The target is a 2'-5' RNA ligase from Streptosporangiales. The site comprises an exposed β-strand edge, the loops around it and a neighbouring helix.

Target sequence: MLLWHLLVDDQPQVRELAGRFRERLAGLSGLDPVPDEWLHITTQIVGFADEIPRHEVTAMLTAVTQSLGKLPPITVRIGRVYVYLEGVAMGITPERALDPVREAIREGIAQTITTHHMDDLDDRPVWTPHVSVAYSNADGPTAPILKALADPPEPCEFTVRRAHLVEQVRDGHLYRWEPVAAVPLAGA

Starting minibinder, 63 residues: MELPKNLDDYTIKPDGDDDPDTEIILILEEDNIVEVRIYTYDDEEKDVKVKIAKFTLDLDDDQ

Predicted complex (target, then binder):
Amino acid sequence: MLLWHLLVDDQPQVRELAGRFRERLAGLSGLDPVPDEWLHITTQIVGFADEIPRHEVTAMLTAVTQSLGKLPPITVRIGRVYVYLEGVAMGITPERALDPVREAIREGIAQTITTHHMDDLDDRPVWTPHVSVAYSNADGPTAPILKALADPPEPCEFTVRRAHLVEQVRDGHLYRWEPVAAVPLAGA
Amino acid sequence: MELPKNLDDYTIKPDGDDDPDTEIILILEEDNIVEVRIYTYDDEEKDVKVKIAKFTLDLDDDQ
Repeated sequence: MLLWHLLVDDQPQVRELAGRFRERLAGLSGLDPVPDEWLHITTQIVGFADEIPRHEVTAMLTAVTQSLGKLPPITVRIGRVYVYLEGVAMGITPERALDPVREAIREGIAQTITTHHMDDLDDRPVWTPHVSVAYSNADGPTAPILKALADPPEPCEFTVRRAHLVEQVRDGHLYRWEPVAAVPLAGA
Repeated sequence: MELPKNLDDYTIKPDGDDDPDTEIILILEEDNIVEVRIYTYDDEEKDVKVKIAKFTLDLDDDQ
């Protein structure tokens, strides 16, 4: 699967915060922690790599480079406590601050990818940016998770300077990827 | 759709069992308030509907 991520693991304050979340969750069963190198913000699915012509991938990278190159870096806070029914995540505030990044990426995809509409592959009705820290491997109650994160760690600042095109695979309950390209925002 | 009346009715499940038309997020806020957001895609109106409930997380009830 080709998709766009914002990678967050190269900023130590994010790894430190994710570590504190994982420490709070360590006594609970049924959760698989996300290692630091796989921390990310899922931004936009593109499609299956074997279904998309290579010249369309190249054209998409050119178009996204142009559209992202118009946006200055965006600083947000990471650390709002989100519990999805499939996992535990750190939320982003302001919640809509990263919408221009996703819109720039979506514009580049819409101009270039002809094999399908990117929204046909989306599995969520709305994009809520977040950094997953654990995925669920079992059924269970949500209240113990929320209690473990009560009085949560302080949020950290994170500055979006680039987006990454990756080829992702699911390895059991872990999302792993190979990097394809990094595309900077303006002046990044 | 009717919102569950108790926080205990919101359960976690194995990753990969998604409903593409519905997303549920529990958000821990100040003062142990849990906001539950339920996003549902309304195909007839071509928009996303949201319902919000709030609960108090009872820390004393965990033993």

At the start, the binder's first strand paired with target V81 and V83, and its N-terminal loop ran along target S136 to T142. All structures and binding effects here are computed, and experiments might show something different.

## Trial 1: Two loop aspartates

Following D21->E and D61->T, the complex showed essentially unchanged predicted binding. Binder D21 only grazed target P125, and the longer glutamate merely brushed target D123 as well. Position 61 had no lasting contact either way. The starting design remained the running best.

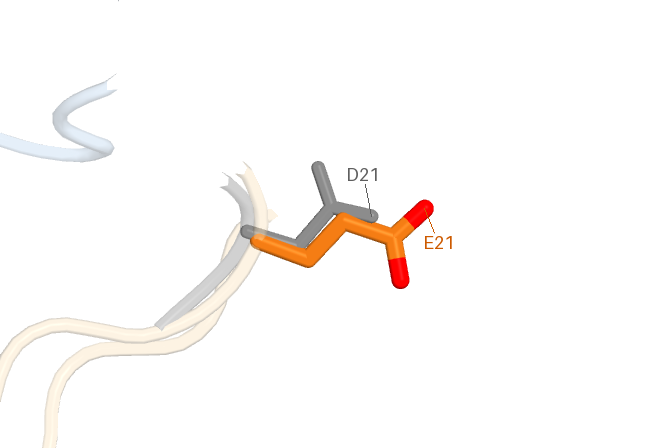
D21->E, with the old side chain gray and the new one orange; target residues, blue in close-ups, are too distant to appear here. The close-ups each come from a single predicted structure, whose polar contacts are dashed; a bond that most other predictions lack is treated as absent in the text.

## Trial 2: Positions 19 and 23

The binder with D19->H and E23->Y roughly matched the running best in predicted binding. On the first strand, tyrosine exchanged a salt bridge to target R124 for a hydrogen bond and packing, keeping target P125 but losing Y84, perhaps an even trade. Binder H19 hardly reached target D123. Neither mutation was kept.

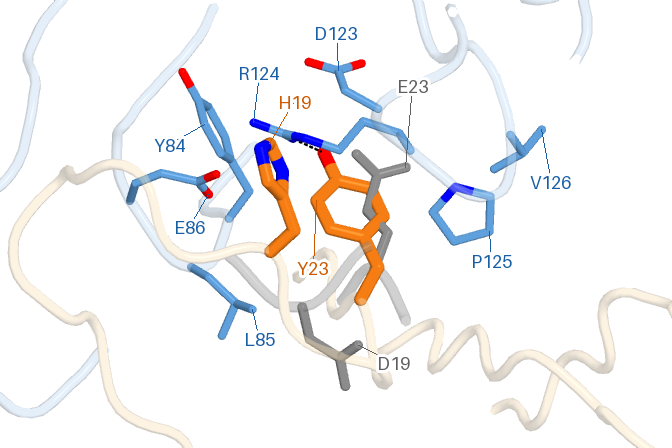
E23->Y and D19->H beside target Y84, D123, R124 and P125.

## Trial 3: Positions 20 and 25

P20->H with I25->F was about neutral for modelled binding and was not retained. In the loop, histidine turned a glancing contact with target D123 into a hydrogen bond, possibly worth little in competition with water. Phenylalanine lay against target Y82, Y84 and T128, just as isoleucine had.

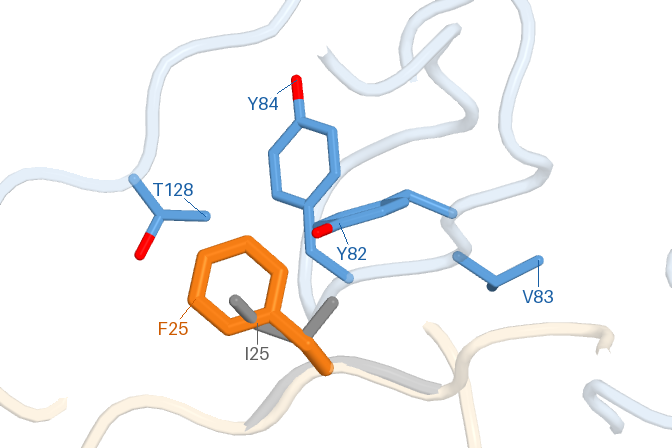
I25->F with target Y82, V83, Y84 and T128.

## Trial 4: Positions 15 and 26

Following D15->P and L26->A, the complex showed improved predicted binding, and this became the running best. Proline gave up the loop's salt bridge to target R170 and its hydrogen bonds to target S136 and Y175. Alanine preserved the strand pairing with target V83 but lost leucine's packing against V83 and T142.

Meanwhile, binder Y10 gained a side-chain hydrogen bond to the backbone of target V83 and a backbone bond to T142. The smaller residue at 26 may have made room for this tyrosine, although neither mutation was tested alone.

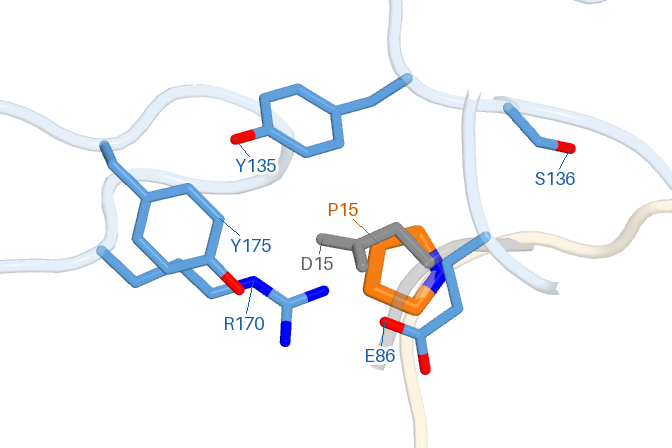
D15->P with target E86, S136, R170 and Y175.

## Trial 5: Positions 37 and 48

The binder with R37->K and V48->T was predicted to underperform the running best and was set aside. On the second strand, R37 had formed a salt bridge with target E95 despite the nearby positive charge of target R80. Lysine held no stable contact, suggesting that arginine's reach matters beyond its charge. Threonine, on the third strand, added a hydrogen bond to the backbone of target P125.

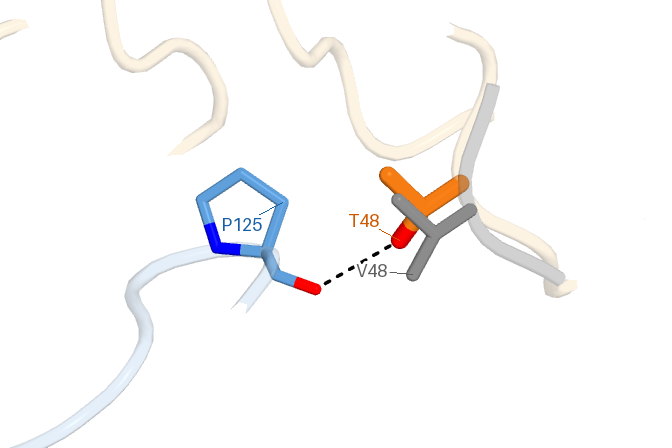
V48->T next to target P125.

## Trial 6: Neighbours on the first strand

A26->G with I27->V was unfavorable for computed binding and was dropped. Glycine still paired with target V83, and valine still touched target R80 and Y82, but binder Y10 lost its bond to V83 and its packing against T142. Glycine's flexibility may have loosened the strand, or valine may have buried less surface.

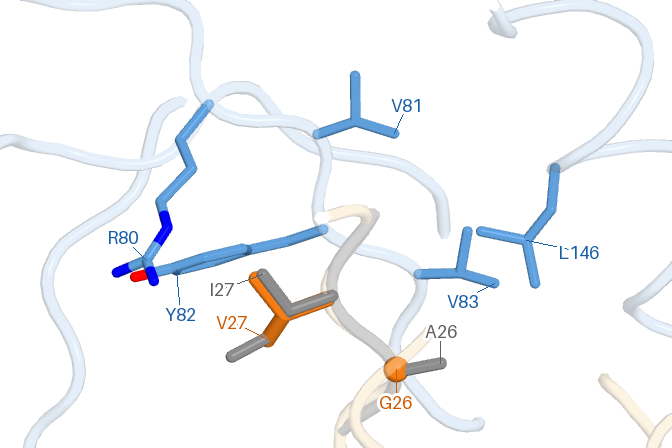
I27->V and A26->G along target R80, V81, Y82 and V83.

## Trial 7: Positions 15 and 40

Following P15->D and T40->K, predicted binding was about the same, and the running best stood. The restored aspartate lost proline's contacts with target E86 and R170, while lysine lost a faint contact with target P125. This suggests that proline was dispensable, and points indirectly to A26 in trial 4.

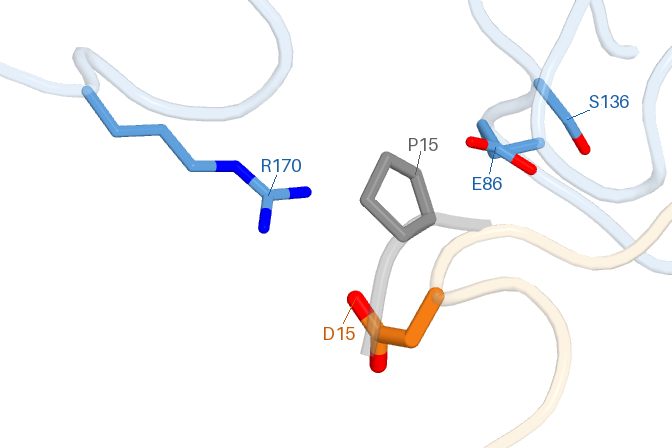
P15->D near target E86, S136 and R170.

## Trial 8: Aromatics at 14 and 48

The binder with P14->Y and V48->F fell short of the running best in modelled binding and was not kept. Tyrosine stayed against target N137 and A138, left S136 and gained a backbone hydrogen bond to D139. Phenylalanine spread from target P125 onto D123 and R124. These contacts do not readily explain the decline.

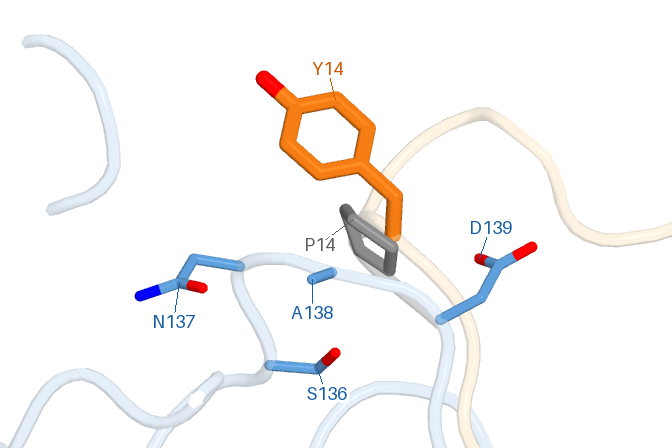
P14->Y along target S136 to D139.

## Trial 9: Positions 27 and 41

I27->W with Y41->M was strongly unfavorable for predicted binding and was discarded. Tryptophan retained target R80 and Y82 and reached G91, while methionine replaced tyrosine against target P125. No lost contact accounts for so large a drop, though the bulky indole may fit poorly beside the paired strands.

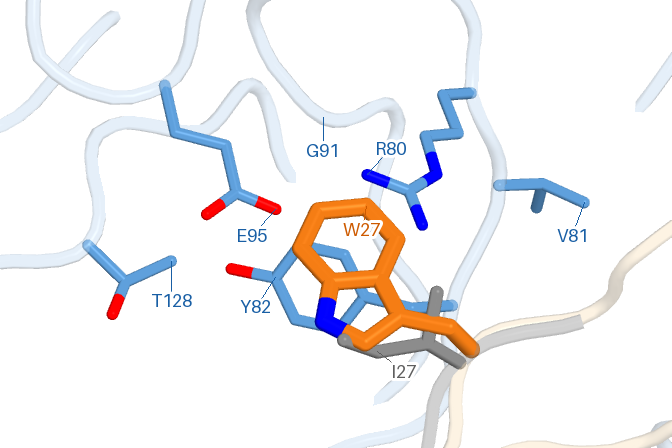
I27->W among target R80, Y82, G91 and E95.

## Trial 10: Positions 12 and 15

Following I12->K and P15->N, the complex showed little change in computed binding, and neither mutation was carried forward. Lysine kept the backbone bond to target G140 and the packing against I145, and added hydrogen bonds to the backbones of target G30 and A138. Its aliphatic stem probably stood in for isoleucine. Asparagine made only slight contact with target R170.

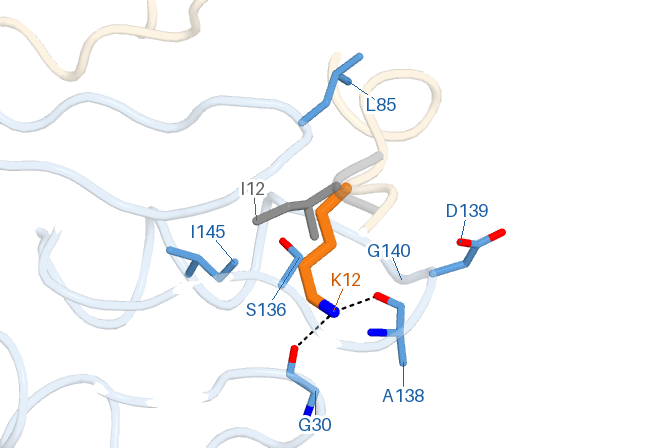
I12->K with target G30, S136, A138, G140 and I145.

## Trial 11: Positions 14 and 23

The binder with P14->Y and E23->Q was predicted to outbind the running best and replaced it. This time Y14 reached target H173, packing against it and forming a hydrogen bond. Binder E23 had by now only rested against target P125, whereas glutamine also touched R124 and hydrogen-bonded to T128 and the V126 backbone.

An amide can donate hydrogen bonds where a carboxylate cannot, which may suit this target loop. Since Y14 also appeared in trial 8, glutamine is the likelier contributor, but it was not isolated.

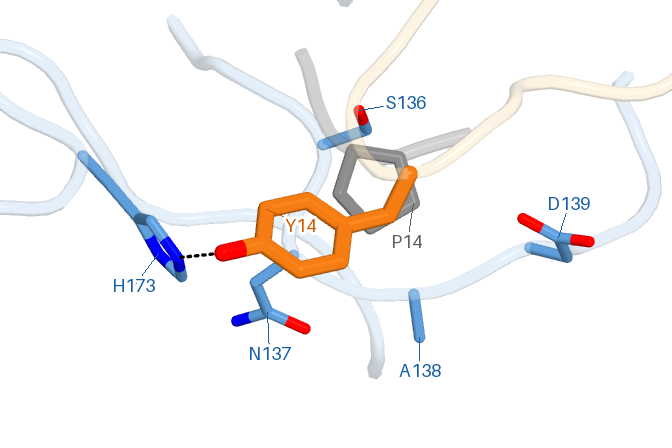
P14->Y with target N137, A138, D139 and H173.

## Trial 12: Aromatics at 37 and 59

R37->Y with L59->W was markedly unfavorable for modelled binding and was rejected. Tyrosine forfeited the salt bridge to target E95. Against the target helix, tryptophan kept A150 but lost leucine's contact with K147. Binder Y10 also let go of target V83, so several losses could have contributed.

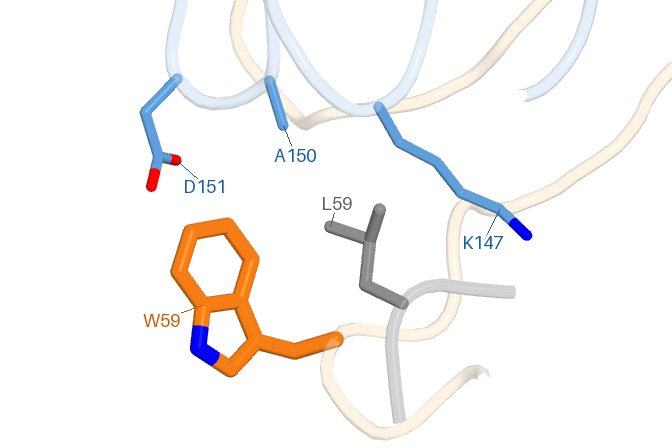
L59->W beside target K147, A150 and D151.

## Trial 13: Positions 14 and 29

Following Y14->P and E29->Y, predicted binding was nearly unchanged, so the running best kept Y14 and E29. Proline lost target H173 and regained S136, while tyrosine replaced the salt bridge to target R80 with packing. Neither the H173 contact nor that salt bridge therefore looked essential.

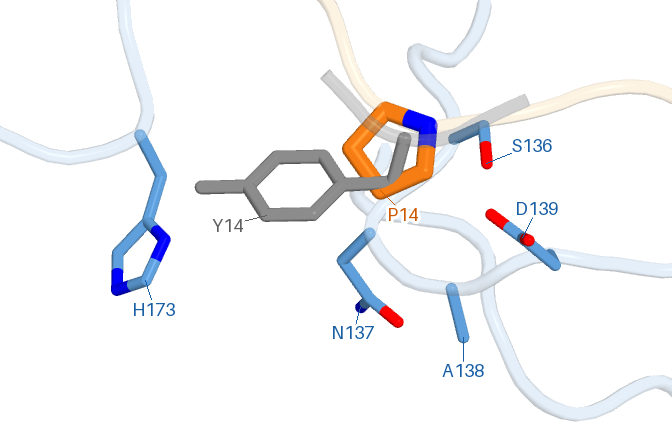
Y14->P with target S136, N137, A138 and H173.

## Trial 14: Positions 23 and 26

The binder with Q23->E and A26->L underperformed the running best in computed binding, and neither reversion was kept. Glutamate lost the hydrogen bonds to target V126 and T128. Leucine again touched target T142, while binder Y10 lost its bond to V83 and its packing against L85 and T142. This fits the idea that L26 and Y10 compete for space, though either mutation could explain the result.

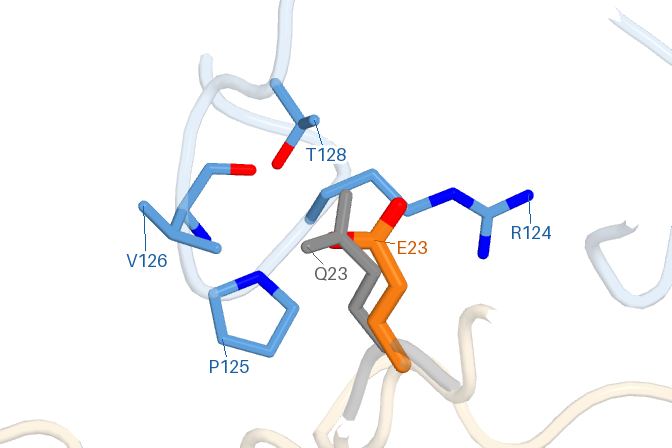
Q23->E with target R124, P125, V126 and T128.

## Trial 15: Positions 12 and 37

I12->L with R37->Y was highly unfavorable for predicted binding and was not adopted. Leucine kept the backbone bond to target G140 but shifted from S136 toward V83, Y84 and T142. It may have crowded binder Y10, which lost its bond to V83. Tyrosine at 37 again removed the salt bridge to target E95.

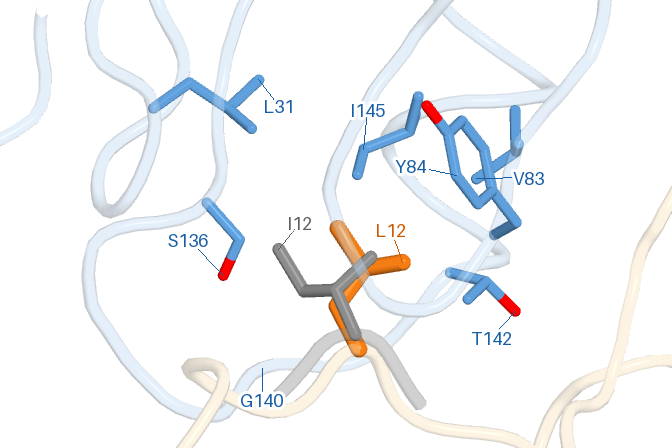
I12->L among target V83, Y84, G140, T142 and I145.

## The final design

The overall best came from trial 11. It carried P14->Y, D15->P, E23->Q and L26->A, and was predicted to bind far better than the start, with a confidently modelled interface.

Final sequence: MELPKNLDDYTIKYPGDDDPDTQIIAILEEDNIVEVRIYTYDDEEKDVKVKIAKFTLDLDDDQ

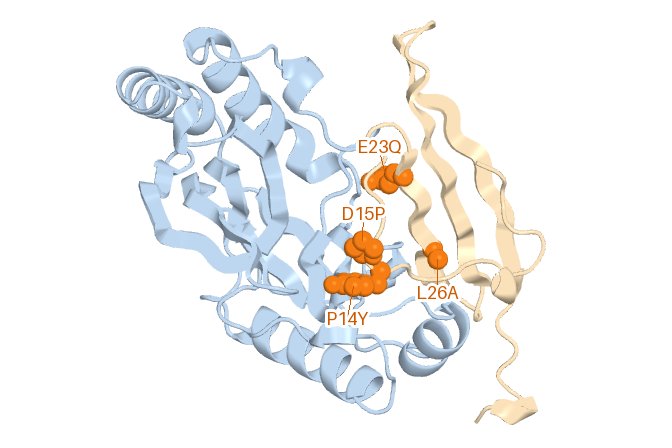
The final complex, with the target pale blue, the binder pale orange and side chains that differ from the start as orange spheres.

## What this target wants

The predictions favor a binder whose backbone pairs with target V83 and V81 through positions 26 and 28, and with target T142 and G140 through positions 10 and 12. On that frame they favor alanine at 26, apparently leaving room for Y10, glutamine at 23 to bond with target V126 and T128, and arginine at 37 to reach target E95. Medium-sized aliphatic side chains suit position 27, against target R80 and Y82, and position 59, against the target helix. Position 12 accepted isoleucine or lysine, and positions 14, 15, 25 and 29 appeared fairly tolerant.

The predictions disfavor designs that replace R37, dislodge Y10, or carry glycine or leucine at 26, valine or tryptophan at 27, leucine at 12, threonine or phenylalanine at 48, or tryptophan at 59. Because the mutations came in pairs, each single-position preference remains an inference.